A binder for this site has to solve a mixed chemical problem. The surface combines greasy side chains, exposed backbone groups and charges of both signs, and a partner must cover the first without stranding the others away from water. The target is an excisionase-family DNA binding domain-containing protein from Nocardioidaceae, possibly a single domain of it, and the binder is an 82-residue miniprotein.

Target sequence: MSVIESTKPGAFVSLAQAADILGISVHTLRRRIAAGELPAFRTGRRIIRVRVTDLERLLHRVPTWG

Starting binder: SARELGRRLRRVFLANRDRLRAVLRRRPRYRLATPRPELYTIEGRLRPTIPIYSERGRLLYLQGGSSPEEAVEKTVAAIRRQ

The two are predicted to dock like this:
């Protein structure tokens, strides 16, 4: 059971906000959560949030030469 | 290409660095934070972003956009909402 950590470093965002940050669909994001690749936290009964700092797990940095 | 987009992201970021810093300074959470231009891939696509790091190097916030210009604007808007 996940507990909301409003006082920890790093912002929490909705799935819609996370999808916008990353440039992917909410469906794709839900798939990644279901696969265990991104922790998800509930706020109350209906609101699912993710920690912005955890989104980095889904990103692969591109070297920017030039 | 990734190289071209990376160069454009850096150029757009530098043109907006003072603006980003000013917006960050107005928020206690981000007062000492450093914004950086970063290019990522996700689901096979390129995503220009402006991650924001604490003085100790910890990621505090992350925002991307469909273009370097959009990444900057969305970052400004997101910080102002906090």
């Amino acid at each position: 059971m996940s507990v909301i950590e409003s006082t920890k470093p790093g912002a929490f965002v909705s799935l819609a906000q996370a999808a916008d940050i990353l440039g992917i669909s909410v469906h794709t994001l839900r798939r990644r959560i279901a696969a265990g690749e991104l922790p998800a936290f509930r706020t109350g009964r209906r609101i699912i949030r993710v920690r912005v700092t955890d989104l980095e797990r889904l990103l692969h940095r591109v070297p920017t030469w030039g | 290409s990734a190289r071209e987009l990376g160069r454009r992201l850096r150029r757009v970021f530098l043109a907006n660095r003072d603006r980003l810093r000013a917006v960050l300074r107005r928020r206690p959470r981000y007062r000492l934070a450093t914004p950086r231009p970063e290019l990522y891939t996700i689901e096979g696509r390129l995503r220009p972003t402006i991650p924001i790091y604490s003085e100790r190097g910890r990621l505090l916030y992350l925002q991307g956009g469909s273009s370097p210009e959009e990444a900057v604007e969305k970052t400004v808007a997101a910080i102002r909402r906090q």

All structures and binding effects here are predictions, not measurements, and they could be mistaken.

In the starting model, the binder's first strand runs along target residues L59 to V62, while its second and third strands meet target D20 to G23. Each trial mutates the parent sequence, meaning the best design so far, and is compared with it.

Trial 1 makes T41→L in the binder's first strand, and it scores below the parent sequence. Threonine holds the backbone of target H60 through both its main chain and its hydroxyl. Leucine keeps only the main-chain hydrogen bond. Binder R10 picks up hydrogen bonds to target T64, but these apparently do not make up for replacing a small, polar, strand-friendly residue. T41 stays.

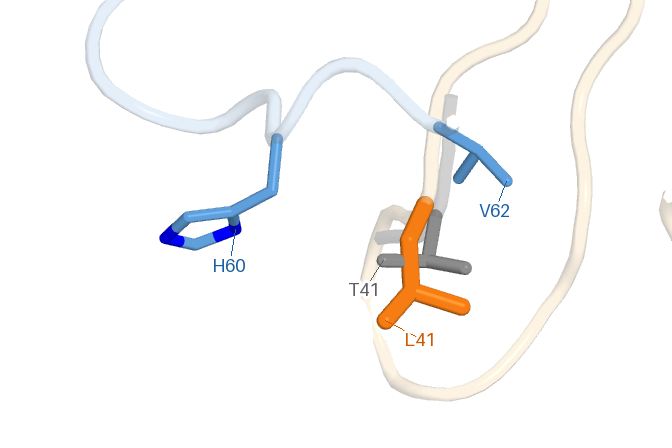
T41→L beside target H60 and V62, with the old side chain in gray, the new one in orange and the target's residues in blue. Dashes in these pictures mark polar contacts in a single prediction; the text follows the consensus of the predictions, so the two can differ.

Trial 2, Y61→W in the third strand, scores above the parent sequence. Tyrosine rests on target A11 and V52, and tryptophan keeps both while also reaching V13. Next door, binder L62 gains contact with target L55 and L59. The larger ring probably covers this patch of small hydrophobic side chains more completely. W61 is carried forward.

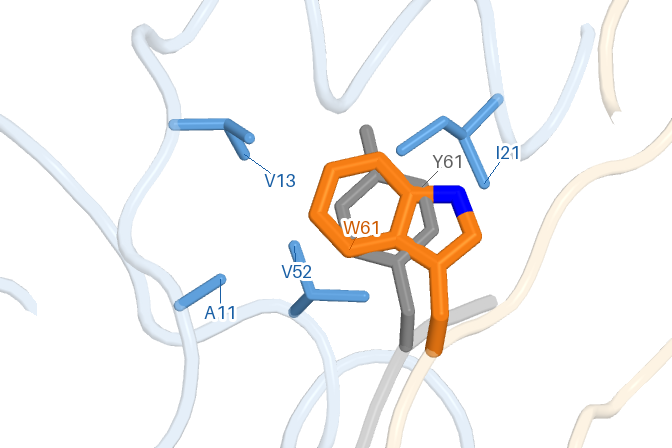
Y61→W with target A11, V13, I21 and V52.

Trial 3 combines R3→Q, E38→M, E43→W and K74→I, and it scores far below the parent sequence. The variant cannot be placed reliably on the target, so only the old contacts can guide us. Binder R3 merely grazes the target's tail, but the others all form salt bridges: E38 with target R61, E43 with R32, and K74 with D20. Losing these charge pairs together is a plausible cause, though no single mutation can be blamed.

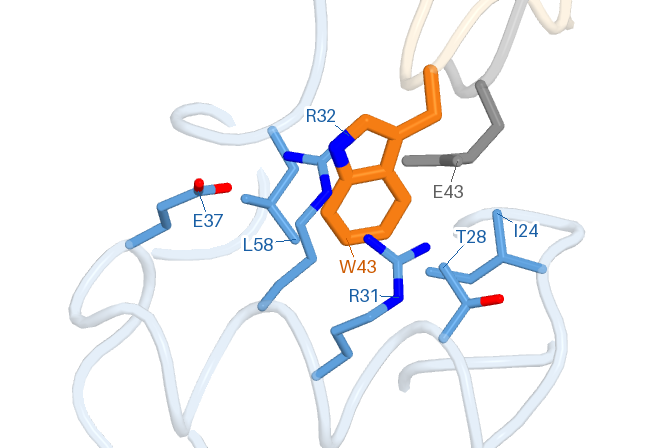
E43→W, with the variant laid onto the earlier design's pose, near target I24, T28, R31, R32, E37 and L58.

In trial 4, L39→F, R47→N, E55→K and L60→E together score far below the parent sequence. Again, no trustworthy complex emerges. Binder E55 and L60 sit at the fringe, whereas L39 pairs with the backbone of target V62 and lies against V62 and T64. Binder R47 hydrogen-bonds to the backbone of target D20, I21 and L22. Asparagine is probably too short to do that job, but the other mutations may contribute.

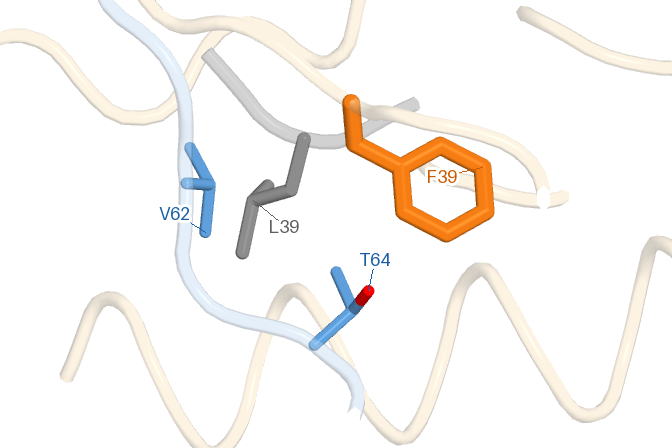
L39→F with target V62 and T64.

Trial 5 tries P35→A in the first strand and scores level with the parent sequence. Neither residue makes lasting contact with the target, and the fold seems to manage without proline's rigidity here. With nothing gained, P35 remains.

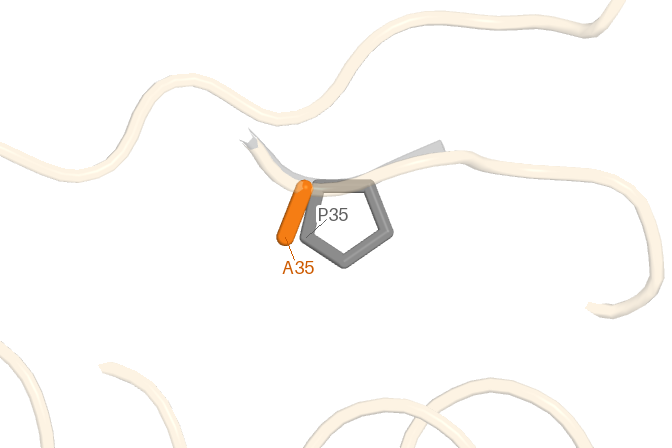
P35→A, with no target residue close enough to be drawn.

R56→W, the loop mutation of trial 6, scores far below the parent sequence. Arginine lies against target E5, while tryptophan finds no steady partner, and the whole binder shifts. Binder R47 loses its hydrogen bonds to target D20 and I21, and binder E38 no longer rests on target R61. New contacts appear, including a salt bridge from binder R58 to target E56. The cost may come from the rearrangement, although the local contacts do not explain why it happens.

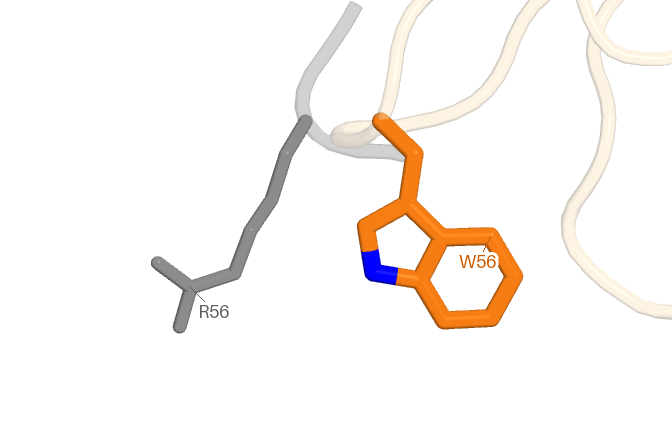
R56→W, with the old binder laid onto the new pose and no target residue close enough to be drawn.

Trial 7 makes R47→H in the second strand, and the result scores far below the parent sequence. Arginine hydrogen-bonds to the backbone of target D20, I21 and L22 and lies across L22 and G23. Histidine retains only the bond to L22 and the contact with G23, and binder E43 slips off target I24. These target residues close a helix, where backbone carbonyls point outward without helical partners. A long, positive side chain with several hydrogen-bond donors suits such a spot, and histidine likely lacks the reach to replace it.

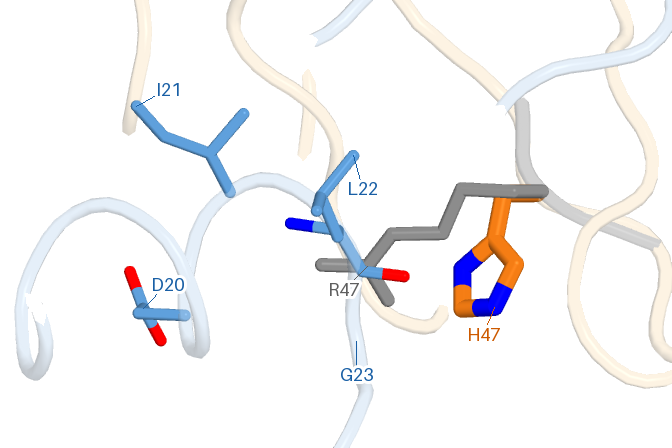
R47→H with target D20, I21, L22 and G23.

With L46→D, trial 8 scores about the same as the parent sequence, which is kept. Both residues only brush target V62. Neighboring side chains on a strand generally point opposite ways, which may be why position 46 accepts a drastic change while position 47 is so sensitive.

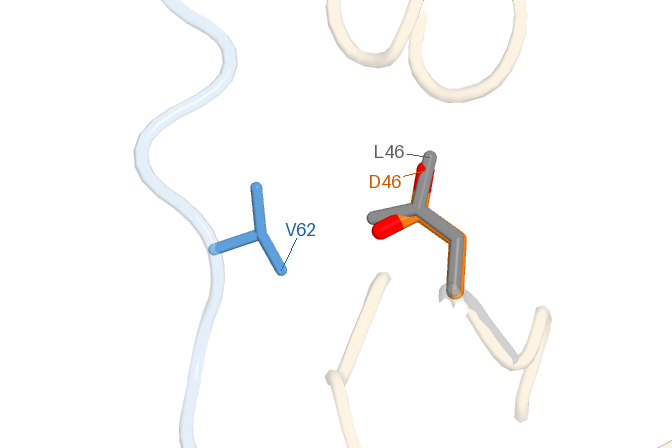
L46→D with target V62.

Trial 9 brings together Y40→Q, S54→N, R58→N and W61→M, and scores far below the parent sequence. Its placement on the target is too uncertain to read. In the parent, binder Y40 lies along target L59, H60 and R61, and binder W61 covers target A11, V13 and V52. Binder S54 hydrogen-bonds to target E5, and R58 is peripheral. Replacing both broad rings with flexible chains probably removes much of the packing, though the effects cannot be separated.

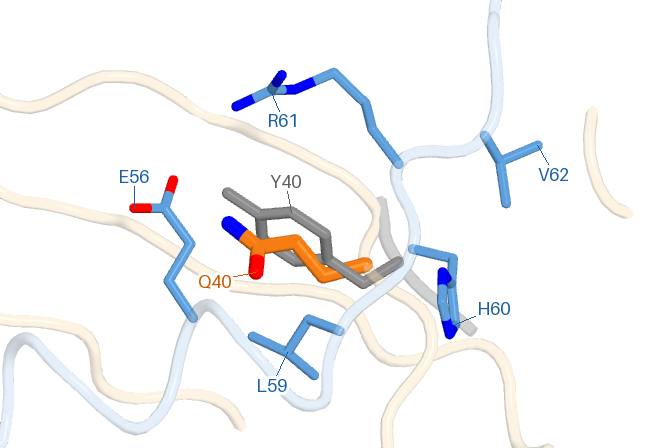
Y40→Q, with the variant laid onto the earlier design's pose, near target E56, L59, H60, R61 and V62.

The mutations of trial 10 are I42→K, E43→D, E55→D and L59→V, and the set scores far below the parent sequence. It too lacks a dependable pose. Binder I42 normally nestles among target L22, I24, L58 and L59, an oily setting where lysine's charge would be costly to bury. That is a reasonable suspect, but the other mutations all shorten side chains, including binder E43 at target R32 and binder L59 at target T53 and E56.

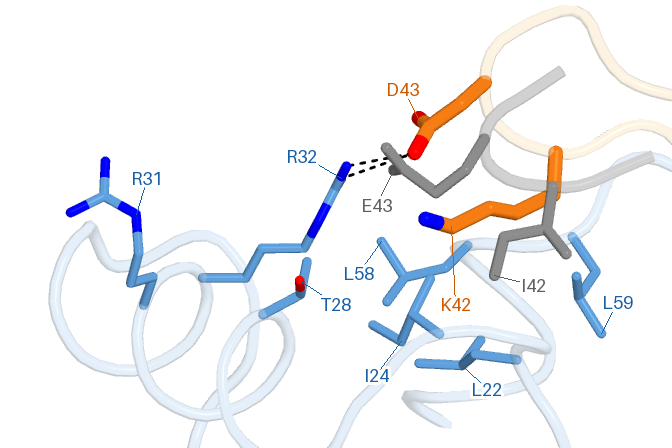
I42→K and E43→D with target L22, I24, T28, R31, R32, L58 and L59.

Trial 11 introduces E38→H, T49→F, P51→N and S66→A, which together score above the parent sequence. At binder position 49, in the second strand, threonine has no steady contact, but phenylalanine reaches target L22 and L59. Binder H38 still rests on target R61, with a hydrogen bond in place of the salt bridge. Positions 51 and 66 stay clear of the target, and binder L62 loses touch with target L59. A new ring against exposed leucines is an appealing explanation, but it is not tested alone. All four mutations join the parent sequence.

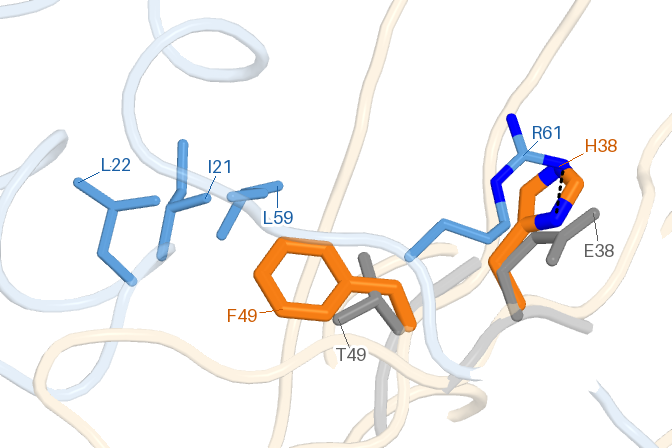
E38→H and T49→F with target I21, L22, L59 and R61.

Trial 12, with H38→W, R58→E, L60→T and G64→W, scores below the parent sequence. Binder W38 keeps the packing on target R61 but not the hydrogen bond, while positions 58 and 60 remain marginal. Binder W64 preserves glycine's backbone bond to target I21, adds a bond to D20, and spreads over I21, L22 and G23. Meanwhile, binder R47 loses its bonds to target D20 and I21 and gains one to G23, and binder E43 leaves target I24. The new ring may be crowding the arginine out of its place, so added contact need not mean a better interface.

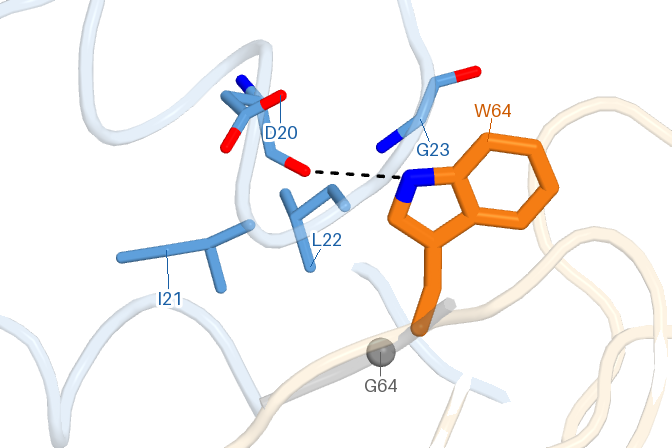
G64→W with target D20, I21, L22 and G23.

In trial 13, the combination of Y40→W, E43→D, R58→M and L60→F scores below the parent sequence. Binder W40 touches the same target residues as tyrosine, but nearby H38 loses target R61 and L39 loses its backbone bond to target V62. Binder D43 keeps the salt bridge to target R32 while giving up the one to R31 and the packing on I24 and T28. Binder F60 now lies on target P9, which M58 skims, and binder T41 regains a bond to the backbone of target H60. The loosened strand and the shorter acid could each outweigh those gains.

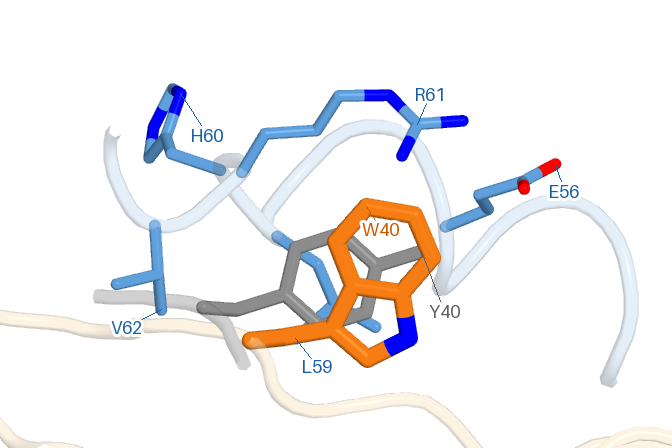
Y40→W with target E56, L59, H60, R61 and V62.

Trial 14 tests H38→M and scores on a par with the parent sequence. Methionine lies against target R61 without histidine's hydrogen bond, and binder Y40 gains a bond to target E56. The histidine bond therefore looks dispensable, and methionine at 38 is unlikely to be the sole cause of the drop in trial 3. H38 is retained.

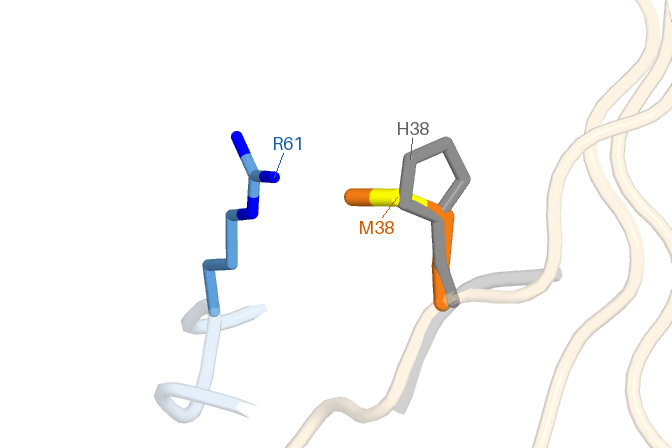
H38→M with target R61.

R56→F, in trial 15, scores neither above nor below the parent sequence to any clear degree, so R56 stays. By now this arginine only grazes target E5, and phenylalanine has no steady contact. Set beside trial 6, this suggests that the position does not strictly need a positive charge or reject every ring. Tryptophan's greater bulk or the different parent could account for the contrast.

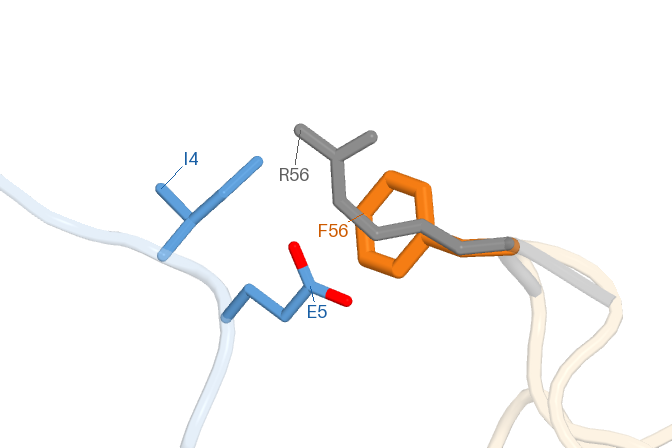
R56→F with target I4 and E5.

Trial 16 reverses a charge in the first helix with R3→E and scores much like the parent sequence. Neither side chain holds on to the target, which fits the lack of effect. The mutation is not kept.

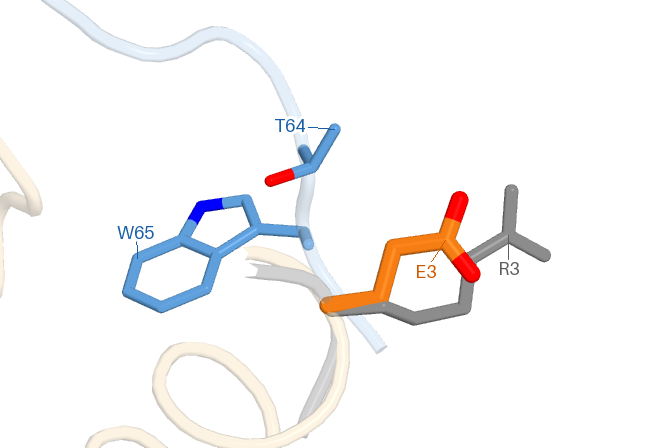
R3→E with target T64 and W65.

Trial 17 makes Y40→R, I42→L, L59→K and K74→L, and scores far below the parent sequence. No credible pose is found. All four positions are at the interface in the parent: binder Y40 on target L59 to R61, I42 on target I24, L58 and L59, binder L59 on target T53 and E56, and K74 paired with target D20. Putting charges at packing positions while removing a salt bridge could well undo the fit, but the share of each mutation is unknown.

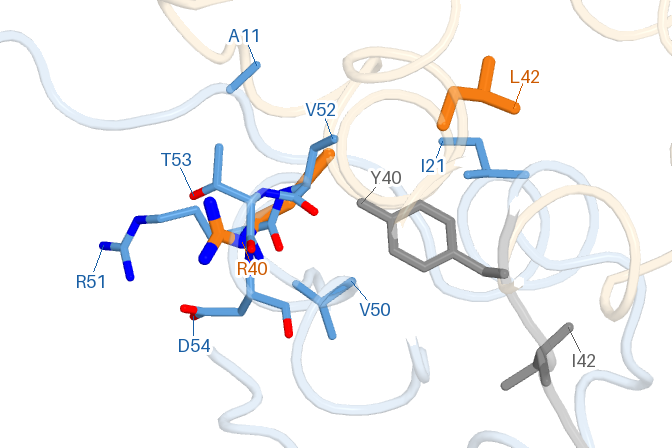
Y40→R and I42→L, with the variant laid onto the earlier design's pose, near target A11, I21, V50, R51, V52, T53 and D54.

The best design overall comes from trial 11 and carries E38→H, T49→F, P51→N, Y61→W and S66→A. It scores far above the starting binder, and its interface is predicted with confidence.

Final binder: SARELGRRLRRVFLANRDRLRAVLRRRPRYRLATPRPHLYTIEGRLRPFINIYSERGRLLWLQGGASPEEAVEKTVAAIRRQ

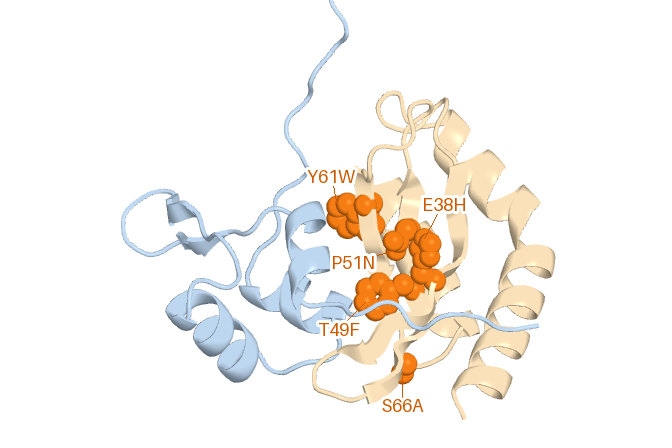
The whole final complex, with the target in pale blue, the binder in pale orange and the side chains that differ from the start as orange spheres.

For this target, the predictions favor hydrophobic cover framed by backbone hydrogen bonds. Binder L39 and T41 pair with the backbone of target V62 and H60, with threonine preferred to leucine at 41. The clearest side-chain preferences are arginine at binder 47, for the backbone of target D20 to L22, and tryptophan at 61, over target A11, V13 and V52.

With less certainty, since these positions change only in groups, the predictions favor tyrosine at binder 40, isoleucine at 42, phenylalanine at 49 and leucine at 59 for packing. They also favor glutamate at 43, facing target R31 and R32, lysine at 74, facing target D20, and a glycine at 64 that leaves room for binder R47. Binder positions 3, 35, 38 and 46 tolerate the single mutations tried. The changes to avoid are shortening R47, placing tryptophan at 56 and, more tentatively, adding charge at the packing positions or removing several salt bridges at once.